# Substitutions in an antibody against mouse NFAT activation molecule 1

Our target was the Ig-like V-type domain of mouse NFAT activation molecule 1: LPIMVSLANTDVFFSCRIEDFTRLQRDLPVKLFHTDIHGRRRWEKQINCQHRPGMENHTRDCMVKLSQANTSATGIYYFIVEGEETYQSDGVVILVR

Our starting binder was this antibody Fv: VH: QVQLQESGPGLVKPSETLSLTCTVSGFFVFIADLHWVRQAPGKGLEWLGVIDYNEKTYYNTPFTSRLTISVDTSKNQFSLKLSSVTAADTAVYYCAREQYGRTDHWGQGTLVTVSS VL: EIVLTQSPDFQSVTPKEKVTITCRASQSVRTLLHWYQQKPDQSPKLLIKHASTLESGIPSRFSGSGSGTDFTLTINSLEAEDAATYYCQQRKSKRSTFGQGTKLEIK

Backbone model:
Amino acid sequence: LPIMVSLANTDVFFSCRIEDFTRLQRDLPVKLFHTDIHGRRRWEKQINCQHRPGMENHTRDCMVKLSQANTSATGIYYFIVEGEETYQSDGVVILVR
Amino acid sequence: QVQLQESGPGLVKPSETLSLTCTVSGFFVFIADLHWVRQAPGKGLEWLGVIDYNEKTYYNTPFTSRLTISVDTSKNQFSLKLSSVTAADTAVYYCAREQYGRTDHWGQGTLVTVSS
Amino acid sequence: EIVLTQSPDFQSVTPKEKVTITCRASQSVRTLLHWYQQKPDQSPKLLIKHASTLESGIPSRFSGSGSGTDFTLTINSLEAEDAATYYCQQRKSKRSTFGQGTKLEIK
């Protein structure tokens, strides 16, 4: 599980590539989750991700910017797509100091 | 590296409750869907149930009255309780992680024997 | 409940031959069907995801096909290490099910 360390009051960037194994996942919304280090869910929000058309046509790239993050942004961030099957990213640990 | 490890008593008396814990590393339990699967000696895989990332549970129909799956996010563990066991519940019990609709990592399994 | 029926239950096979195992679902699972290999005294290992996608690290002699109700696992040029029991699994339903298994032995 990757860990990113960042200074307070700086922008934090992270990303995820989502493999859309079925056509139904292609247009489903992607949710970004933030939990604290104790596993308590703090918030979730829908995000927009860029489709990557191609011969396989099977991925979306999701880029996230946390603007001017303070120490309350410390925690685990992960992406979920809900459909007939659920895509869960591995997540990233962000530590803001 | 993702790892799952079952733990609990290897011998349980009939009518008592079988209780197992899965300790995980390399991922957080609250991100994934977490399954229990068992395999009686010489038999095939039998799916028992799942707890999803929202802590919702779904159980195989024959087990709905006896089975409880729960998660402890602070310990990064999830557990199985199967009440009123009989010899028919003797099996190797596996915990497993589901990602993208498929079970990609399994524990090593633990044998539980139900015997007087 | 979605019942998965595998065929055959058992097959004795010669190395280097092509082996085909089938899985039939009692109702459509679209492509939400996965294949696992289990060697004696080991945990199951994911081989094929979503009917046809090879899991990372799995030899290319394994392949999968099918959608809806009829699915096939193929082993091209069987190796001795492929002696194992193979299971299909569906996760279209919130309540997953496994097929009964197909045991392969090497002659």

Let's begin with the site. The heavy chain covered a largely nonpolar patch around Ile76 and Tyr78 and reached the strand from Thr86 to Gln88, while the light chain faced the acidic loop at Glu84 and Glu85. Target residues carry no prefix, H: and L: mark the antibody's chains, and numbering is sequential along each.

All structures and binding effects here came from computation, not measurement. Each candidate was made from, and compared with, the best design so far, called the baseline.

## Aspartate in place of H:Asn54

The asparagine hydrogen-bonded to Arg41. Given aspartate, the candidate was expected to bind far less well than the baseline. An acid beside arginine might sound attractive, but no reliable pose emerged, so contacts could not explain the loss.

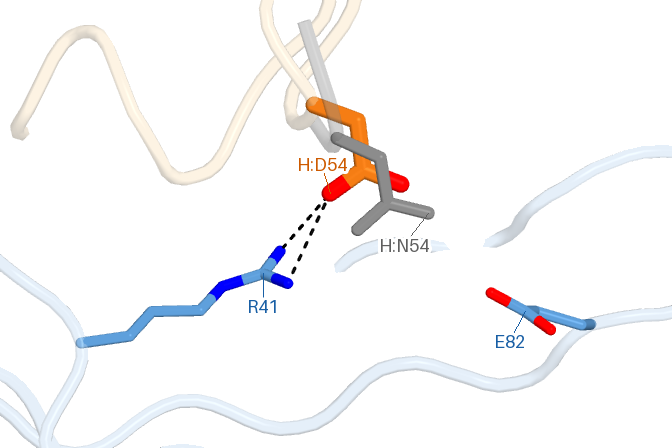
Aspartate (orange) in place of H:Asn54 (gray), with the target's Arg41 and Glu82 (blue). These views use one predicted model apiece and draw its polar contacts as dashes; the text counts only contacts that most of the models share.

## Threonine in place of H:Tyr53

This tyrosine lay against Ile80, Glu82 and Thr86, hydrogen-bonding to Glu82 and, through its backbone, to Arg41. The computed verdict on threonine was strongly destabilizing for binding. The antibody could not be placed with confidence; perhaps threonine was too short to replace the ring.

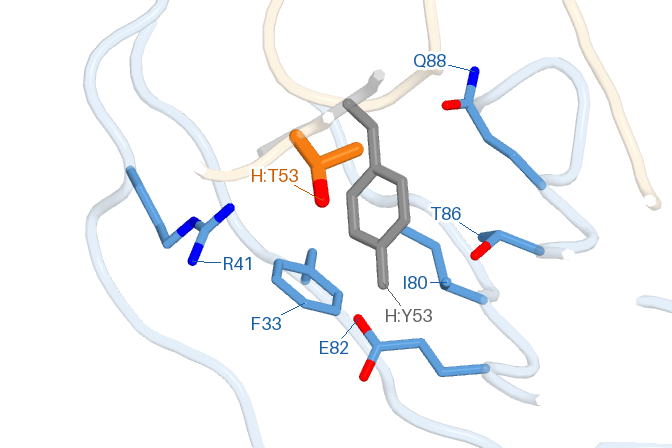
Threonine in place of H:Tyr53, with Ile80, Glu82 and Thr86.

## Phenylalanine in place of H:Glu98, lysine in place of H:Arg102

The glutamate only grazed Gln88, and the arginine had no lasting target partner. Applied together, these substitutions were predicted to favor binding, and the candidate became the baseline.

H:Lys102 hydrogen-bonded to Gln88's backbone, H:Arg97 to Gln88, and H:Tyr100 to Asp20, although H:Tyr100 lost its backbone bond with Thr86. Removing an acid near an acidic surface may also have helped, but neither substitution was tested alone.

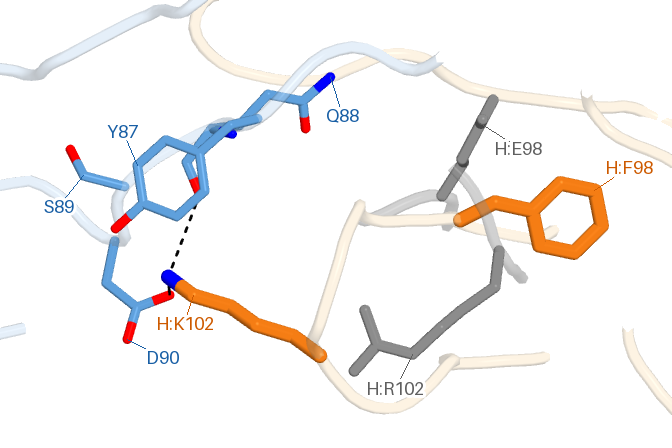
Phenylalanine in place of H:Glu98 and lysine in place of H:Arg102, with Gln88 and Asp90, the old binder overlaid on the new pose.

## Alanine in place of L:Leu32

The leucine touched Leu24, Glu84 and Glu85. With alanine, the candidate was expected to far surpass the baseline in binding, and it was carried forward.

Alanine touched only Glu85, but H:Tyr100 regained its backbone bond with Thr86, and H:Phe98's backbone bonded to Gln88. Less bulk here probably let the heavy-chain loop settle against the strand.

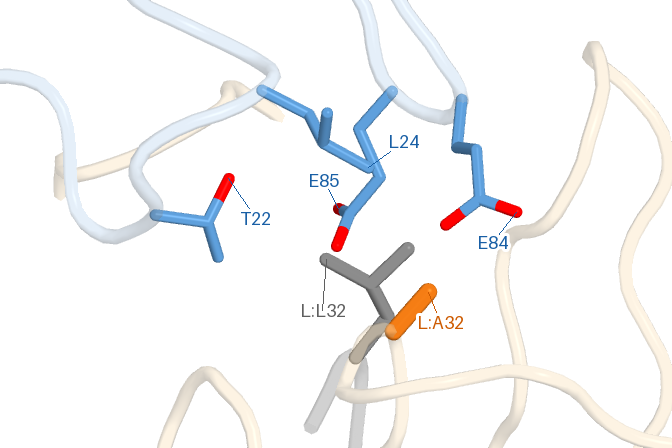
Alanine in place of L:Leu32, with Leu24, Glu84 and Glu85.

## Leucine in place of H:Phe28

The ring rested on Leu1 and Ile76. Leucine was computed to be about neutral for binding, so the baseline stayed. It kept only the Leu1 contact, suggesting that reaching Ile76 from here mattered little.

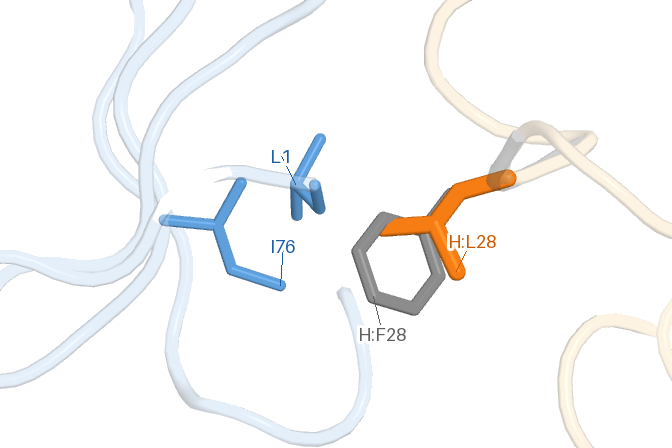
Leucine in place of H:Phe28, with Leu1 and Ile76.

## Histidine in place of H:Phe30, asparagine in place of L:Lys94

The phenylalanine covered Thr35, Gly39, Ile76 and Tyr78, and the lysine formed a salt bridge with Glu82. The pair of substitutions was predicted to disfavor binding.

Histidine hydrogen-bonded to Thr35 but left Ile76 and Tyr78, while asparagine found no stable partner. Lost nonpolar packing, lost charge pairing or both could have been responsible.

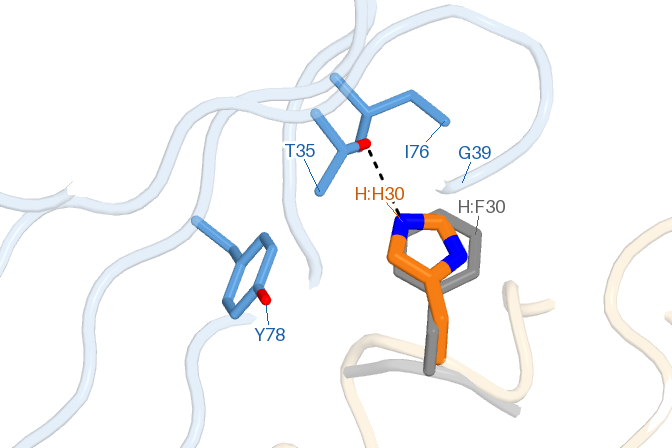
Histidine in place of H:Phe30, with Thr35, Gly39, Ile76 and Tyr78.

## Leucine in place of H:Ile31

The isoleucine leaned on Tyr78. Given its isomer, the candidate was expected to fall short of the baseline in binding. Leucine still met Tyr78, but H:Phe30 lost Thr35 and Tyr78, so the altered branching may have disturbed that neighbor.

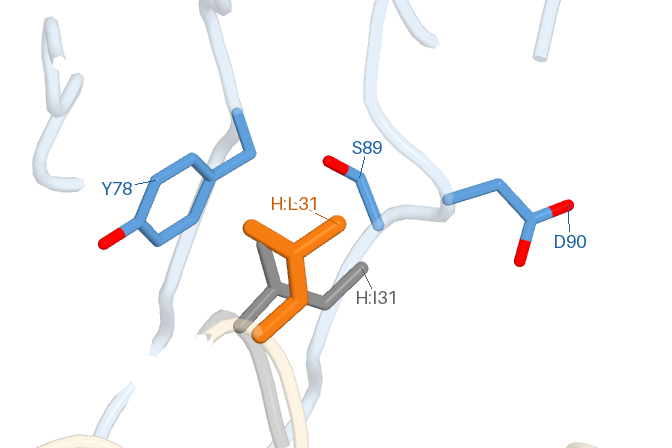
Leucine in place of H:Ile31, with Tyr78, Ser89 and Asp90.

## Serine in place of H:Gln99, tyrosine in place of L:Arg91

The glutamine hydrogen-bonded to Gln88's backbone, and the arginine made a salt bridge with Glu85. The modelled effect on binding was destabilizing. Serine scarcely reached Gln88, and tyrosine met Glu85 without a complementary charge; either loss might have mattered.

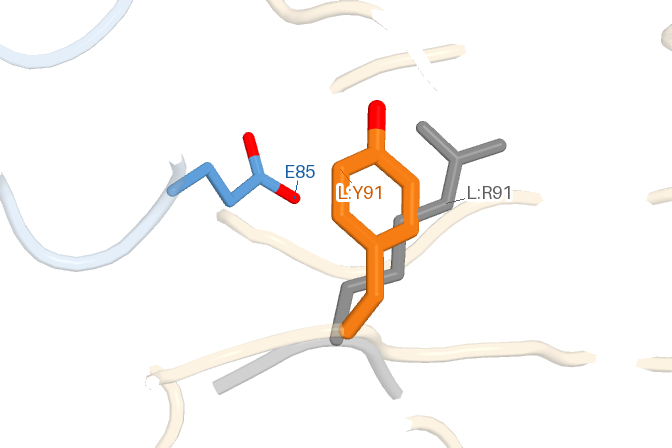
Tyrosine in place of L:Arg91, with Glu85.

## Methionine in place of H:Phe98, leucine in place of L:Ala32

The phenylalanine's backbone bonded to Gln88, and the alanine touched Glu85. Applied to the baseline, these substitutions were predicted to disfavor binding strongly.

Leucine kept Glu85, but methionine made no lasting contact, and H:Tyr100's backbone bond with Thr86 vanished. That fitted the earlier suggestion of crowding by leucine, though methionine may have contributed.

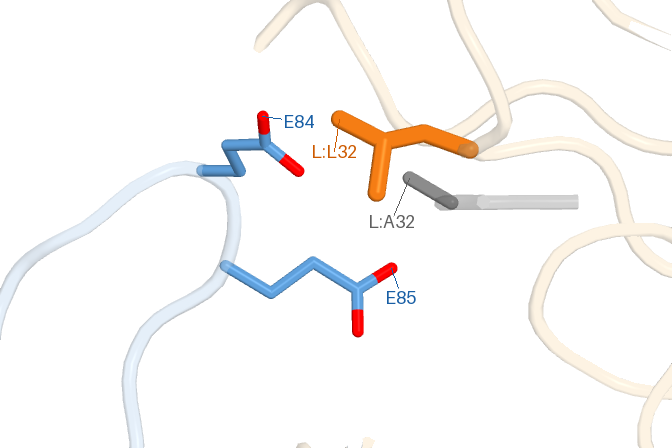
Leucine in place of L:Ala32, with Glu84 and Glu85.

## Glutamine in place of H:Tyr53, arginine in place of L:Lys94

Both old residues engaged Glu82, and the tyrosine also covered Phe33, Ile80 and Thr86. This candidate's expected binding fell far below the baseline's.

Glutamine preserved the tyrosine's hydrogen bonds but packed only against Ile80. Arginine, though still positive, lost the salt bridge. Similar polar groups were apparently insufficient without the original shapes.

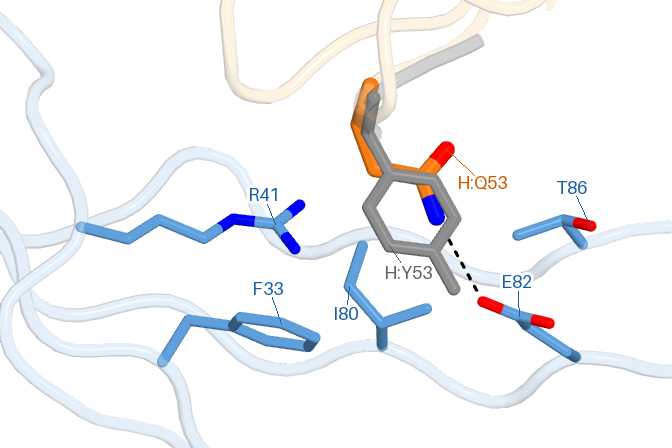
Glutamine in place of H:Tyr53, with Phe33, Ile80, Glu82 and Thr86.

## Isoleucine in place of both H:Gly101 and H:Lys102

The glycine brushed Phe21, while the lysine lay on Tyr87, bonded to Gln88's backbone and paired with Asp90. The computed verdict was destabilizing for binding.

H:Ile101 met Glu19 and Phe21, and H:Ile102 kept only Tyr87. The added packing seemingly could not repay the lysine's polar contacts, even with H:Arg97 taking them up.

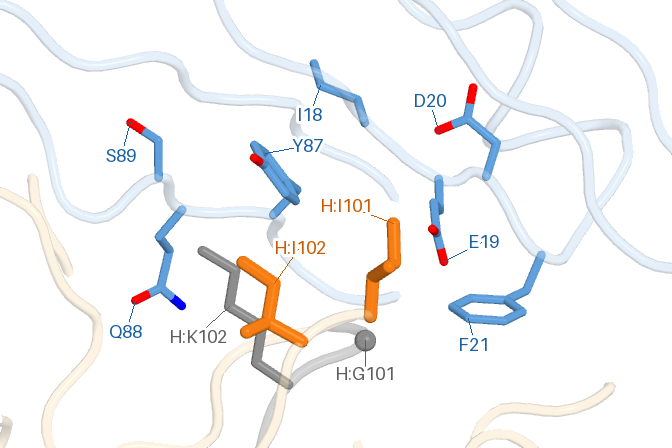
Isoleucine in place of H:Gly101 and H:Lys102, with Glu19, Phe21, Tyr87 and Gln88.

## Phenylalanine in place of H:Tyr53, glycine in place of L:Arg91

The tyrosine hydrogen-bonded to Glu82, and the arginine paired with Glu85. Together, the substitutions were predicted to disfavor binding. Phenylalanine kept most of the packing but lacked the hydroxyl for Glu82, and glycine offered no salt bridge. Releasing either acid could have been costly.

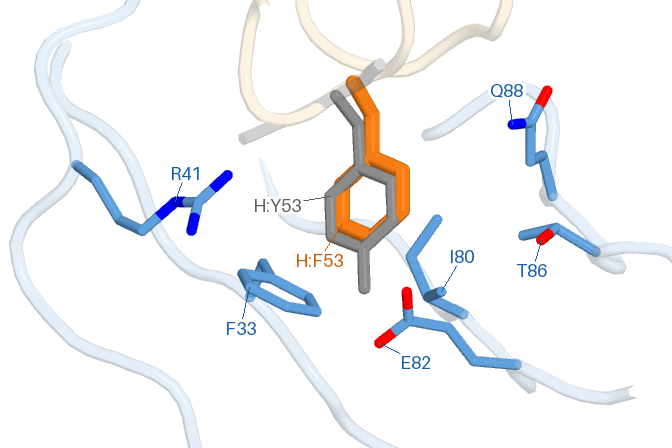
Phenylalanine in place of H:Tyr53, with Phe33, Ile80 and Glu82.

## Leucine in place of H:Asn54

Recall that this asparagine hydrogen-bonded to Arg41. Given leucine, the candidate was expected to trail the baseline in binding. Leucine only skimmed Arg41. Taken with the aspartate result, this suggested a preference for a neutral, polar side chain.

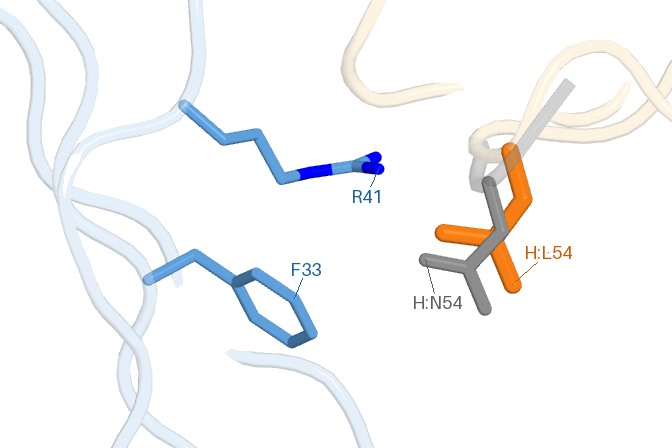
Leucine in place of H:Asn54, with Phe33 and Arg41.

## Aspartate in place of H:Phe30, asparagine in place of L:Lys92

The ring occupied the patch around Ile76 and Tyr78, and the lysine lay against Glu84. The modelled effect on binding was severely destabilizing.

Aspartate made only a backbone bond to Arg41, and asparagine hardly met Glu84. Putting charge at a nonpolar patch was a plausible cause, though not an isolated one.

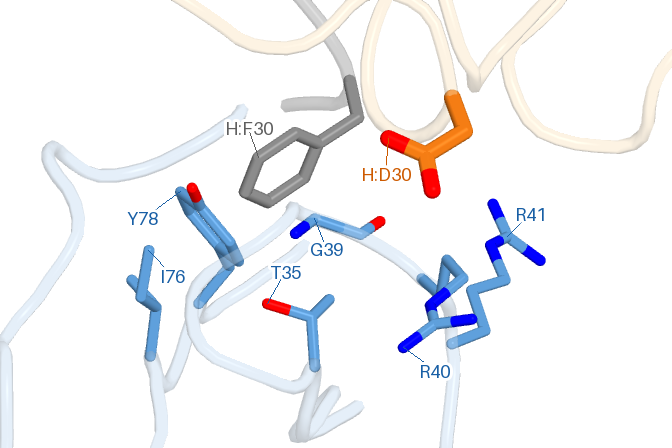
Aspartate in place of H:Phe30, with Arg41, Ile76 and Tyr78.

## Histidine in place of H:Phe98, phenylalanine in place of H:Tyr100

H:Phe98's backbone bonded to Gln88. The tyrosine packed broadly and hydrogen-bonded to Asp20 and the backbones of Phe21 and Thr86. Replacing both was predicted to weaken binding.

Those bonds disappeared, although H:Phe100 still touched Asp20, Glu85 and Tyr87. The missing hydroxyl may have mattered, but histidine's share remained unknown.

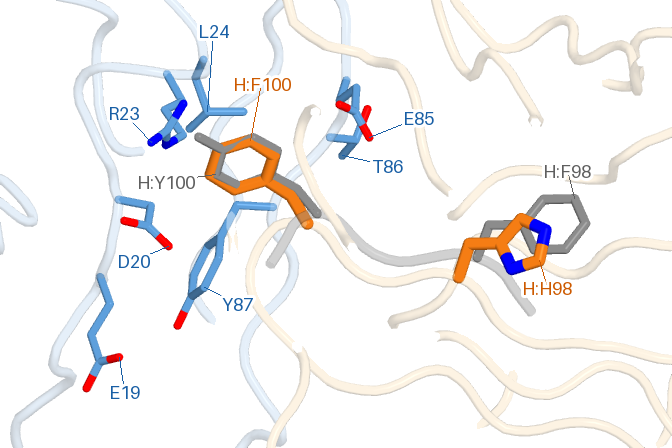
Histidine in place of H:Phe98 and phenylalanine in place of H:Tyr100, with Asp20, Glu85, Thr86 and Tyr87.

## Leucine in place of H:Gly101

The glycine made only glancing contact with Phe21. With leucine, binding was expected to fall short of the baseline's. Leucine reached Asp20, but its neighbors lost hydrogen bonds to Gln88 and Phe21. As with isoleucine, bulk here may have distorted the loop.

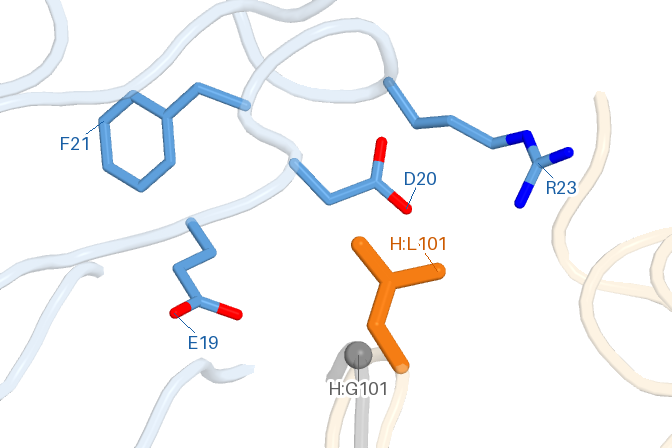
Leucine in place of H:Gly101, with Asp20 and Phe21.

## Phenylalanine in place of L:His34, tyrosine in place of L:Lys92

The histidine hydrogen-bonded to Glu85, and the lysine rested on Glu84. The computed verdict was strongly destabilizing for binding.

Tyrosine added a hydrogen bond to Glu84, but phenylalanine lost Glu85, and heavy-chain bonds to Thr86 and Gln88 broke. Either substitution might have shifted the antibody along this strand.

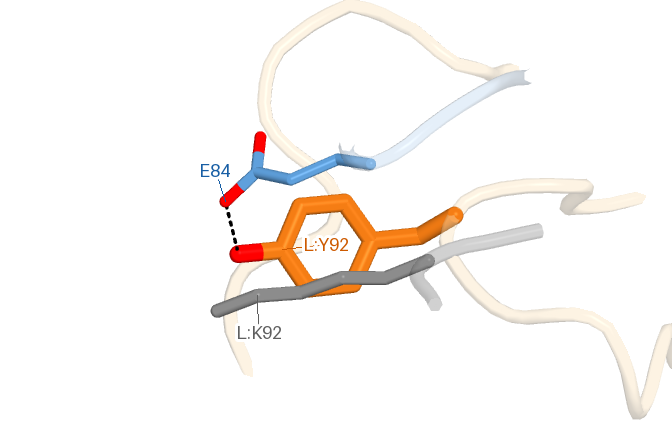
Tyrosine in place of L:Lys92, with Glu84.

## The substitutions carried forward

The best design had phenylalanine in place of H:Glu98, lysine in place of H:Arg102 and alanine in place of L:Leu32. Its interface was modelled with confidence, and it was predicted to bind far better than the start.

Here is its sequence: VH: QVQLQESGPGLVKPSETLSLTCTVSGFFVFIADLHWVRQAPGKGLEWLGVIDYNEKTYYNTPFTSRLTISVDTSKNQFSLKLSSVTAADTAVYYCARFQYGKTDHWGQGTLVTVSS VL: EIVLTQSPDFQSVTPKEKVTITCRASQSVRTALHWYQQKPDQSPKLLIKHASTLESGIPSRFSGSGSGTDFTLTINSLEAEDAATYYCQQRKSKRSTFGQGTKLEIK

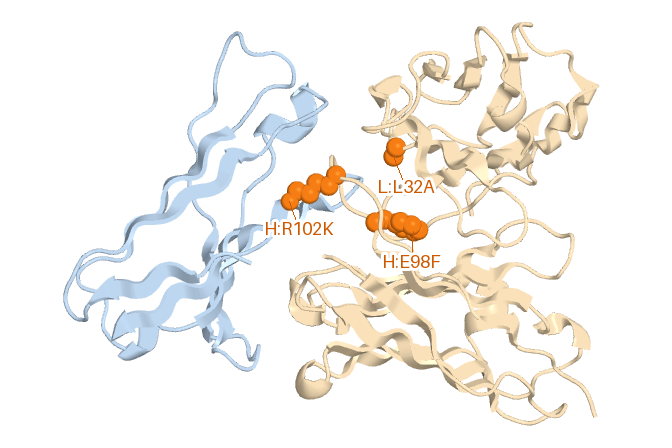
The whole final complex, with the target pale blue, the binder pale orange and the substituted side chains as orange spheres.

So what did this target want? On the heavy chain, the predictions favored a nonpolar ring at H:Phe30 beside the branched H:Ile31, tyrosines that both packed and hydrogen-bonded at H:Tyr53 and H:Tyr100, and a neutral amide at H:Asn54. H:Gln99 and H:Lys102 supplied donors to Gln88's backbone, while H:Phe28 tolerated leucine.

On the light chain, they favored a small residue at L:Ala32 and partners for the acids: positive L:Arg91 and polar L:His34 for Glu85, and positive L:Lys94 for Glu82. Many of these preferences on both chains rested on paired substitutions and remained tentative.

The predictions argued against bulk at L:Ala32 or H:Gly101, polar replacements for H:Phe30, and trading away the hydrogen bonds along Thr86 to Gln88 for extra packing.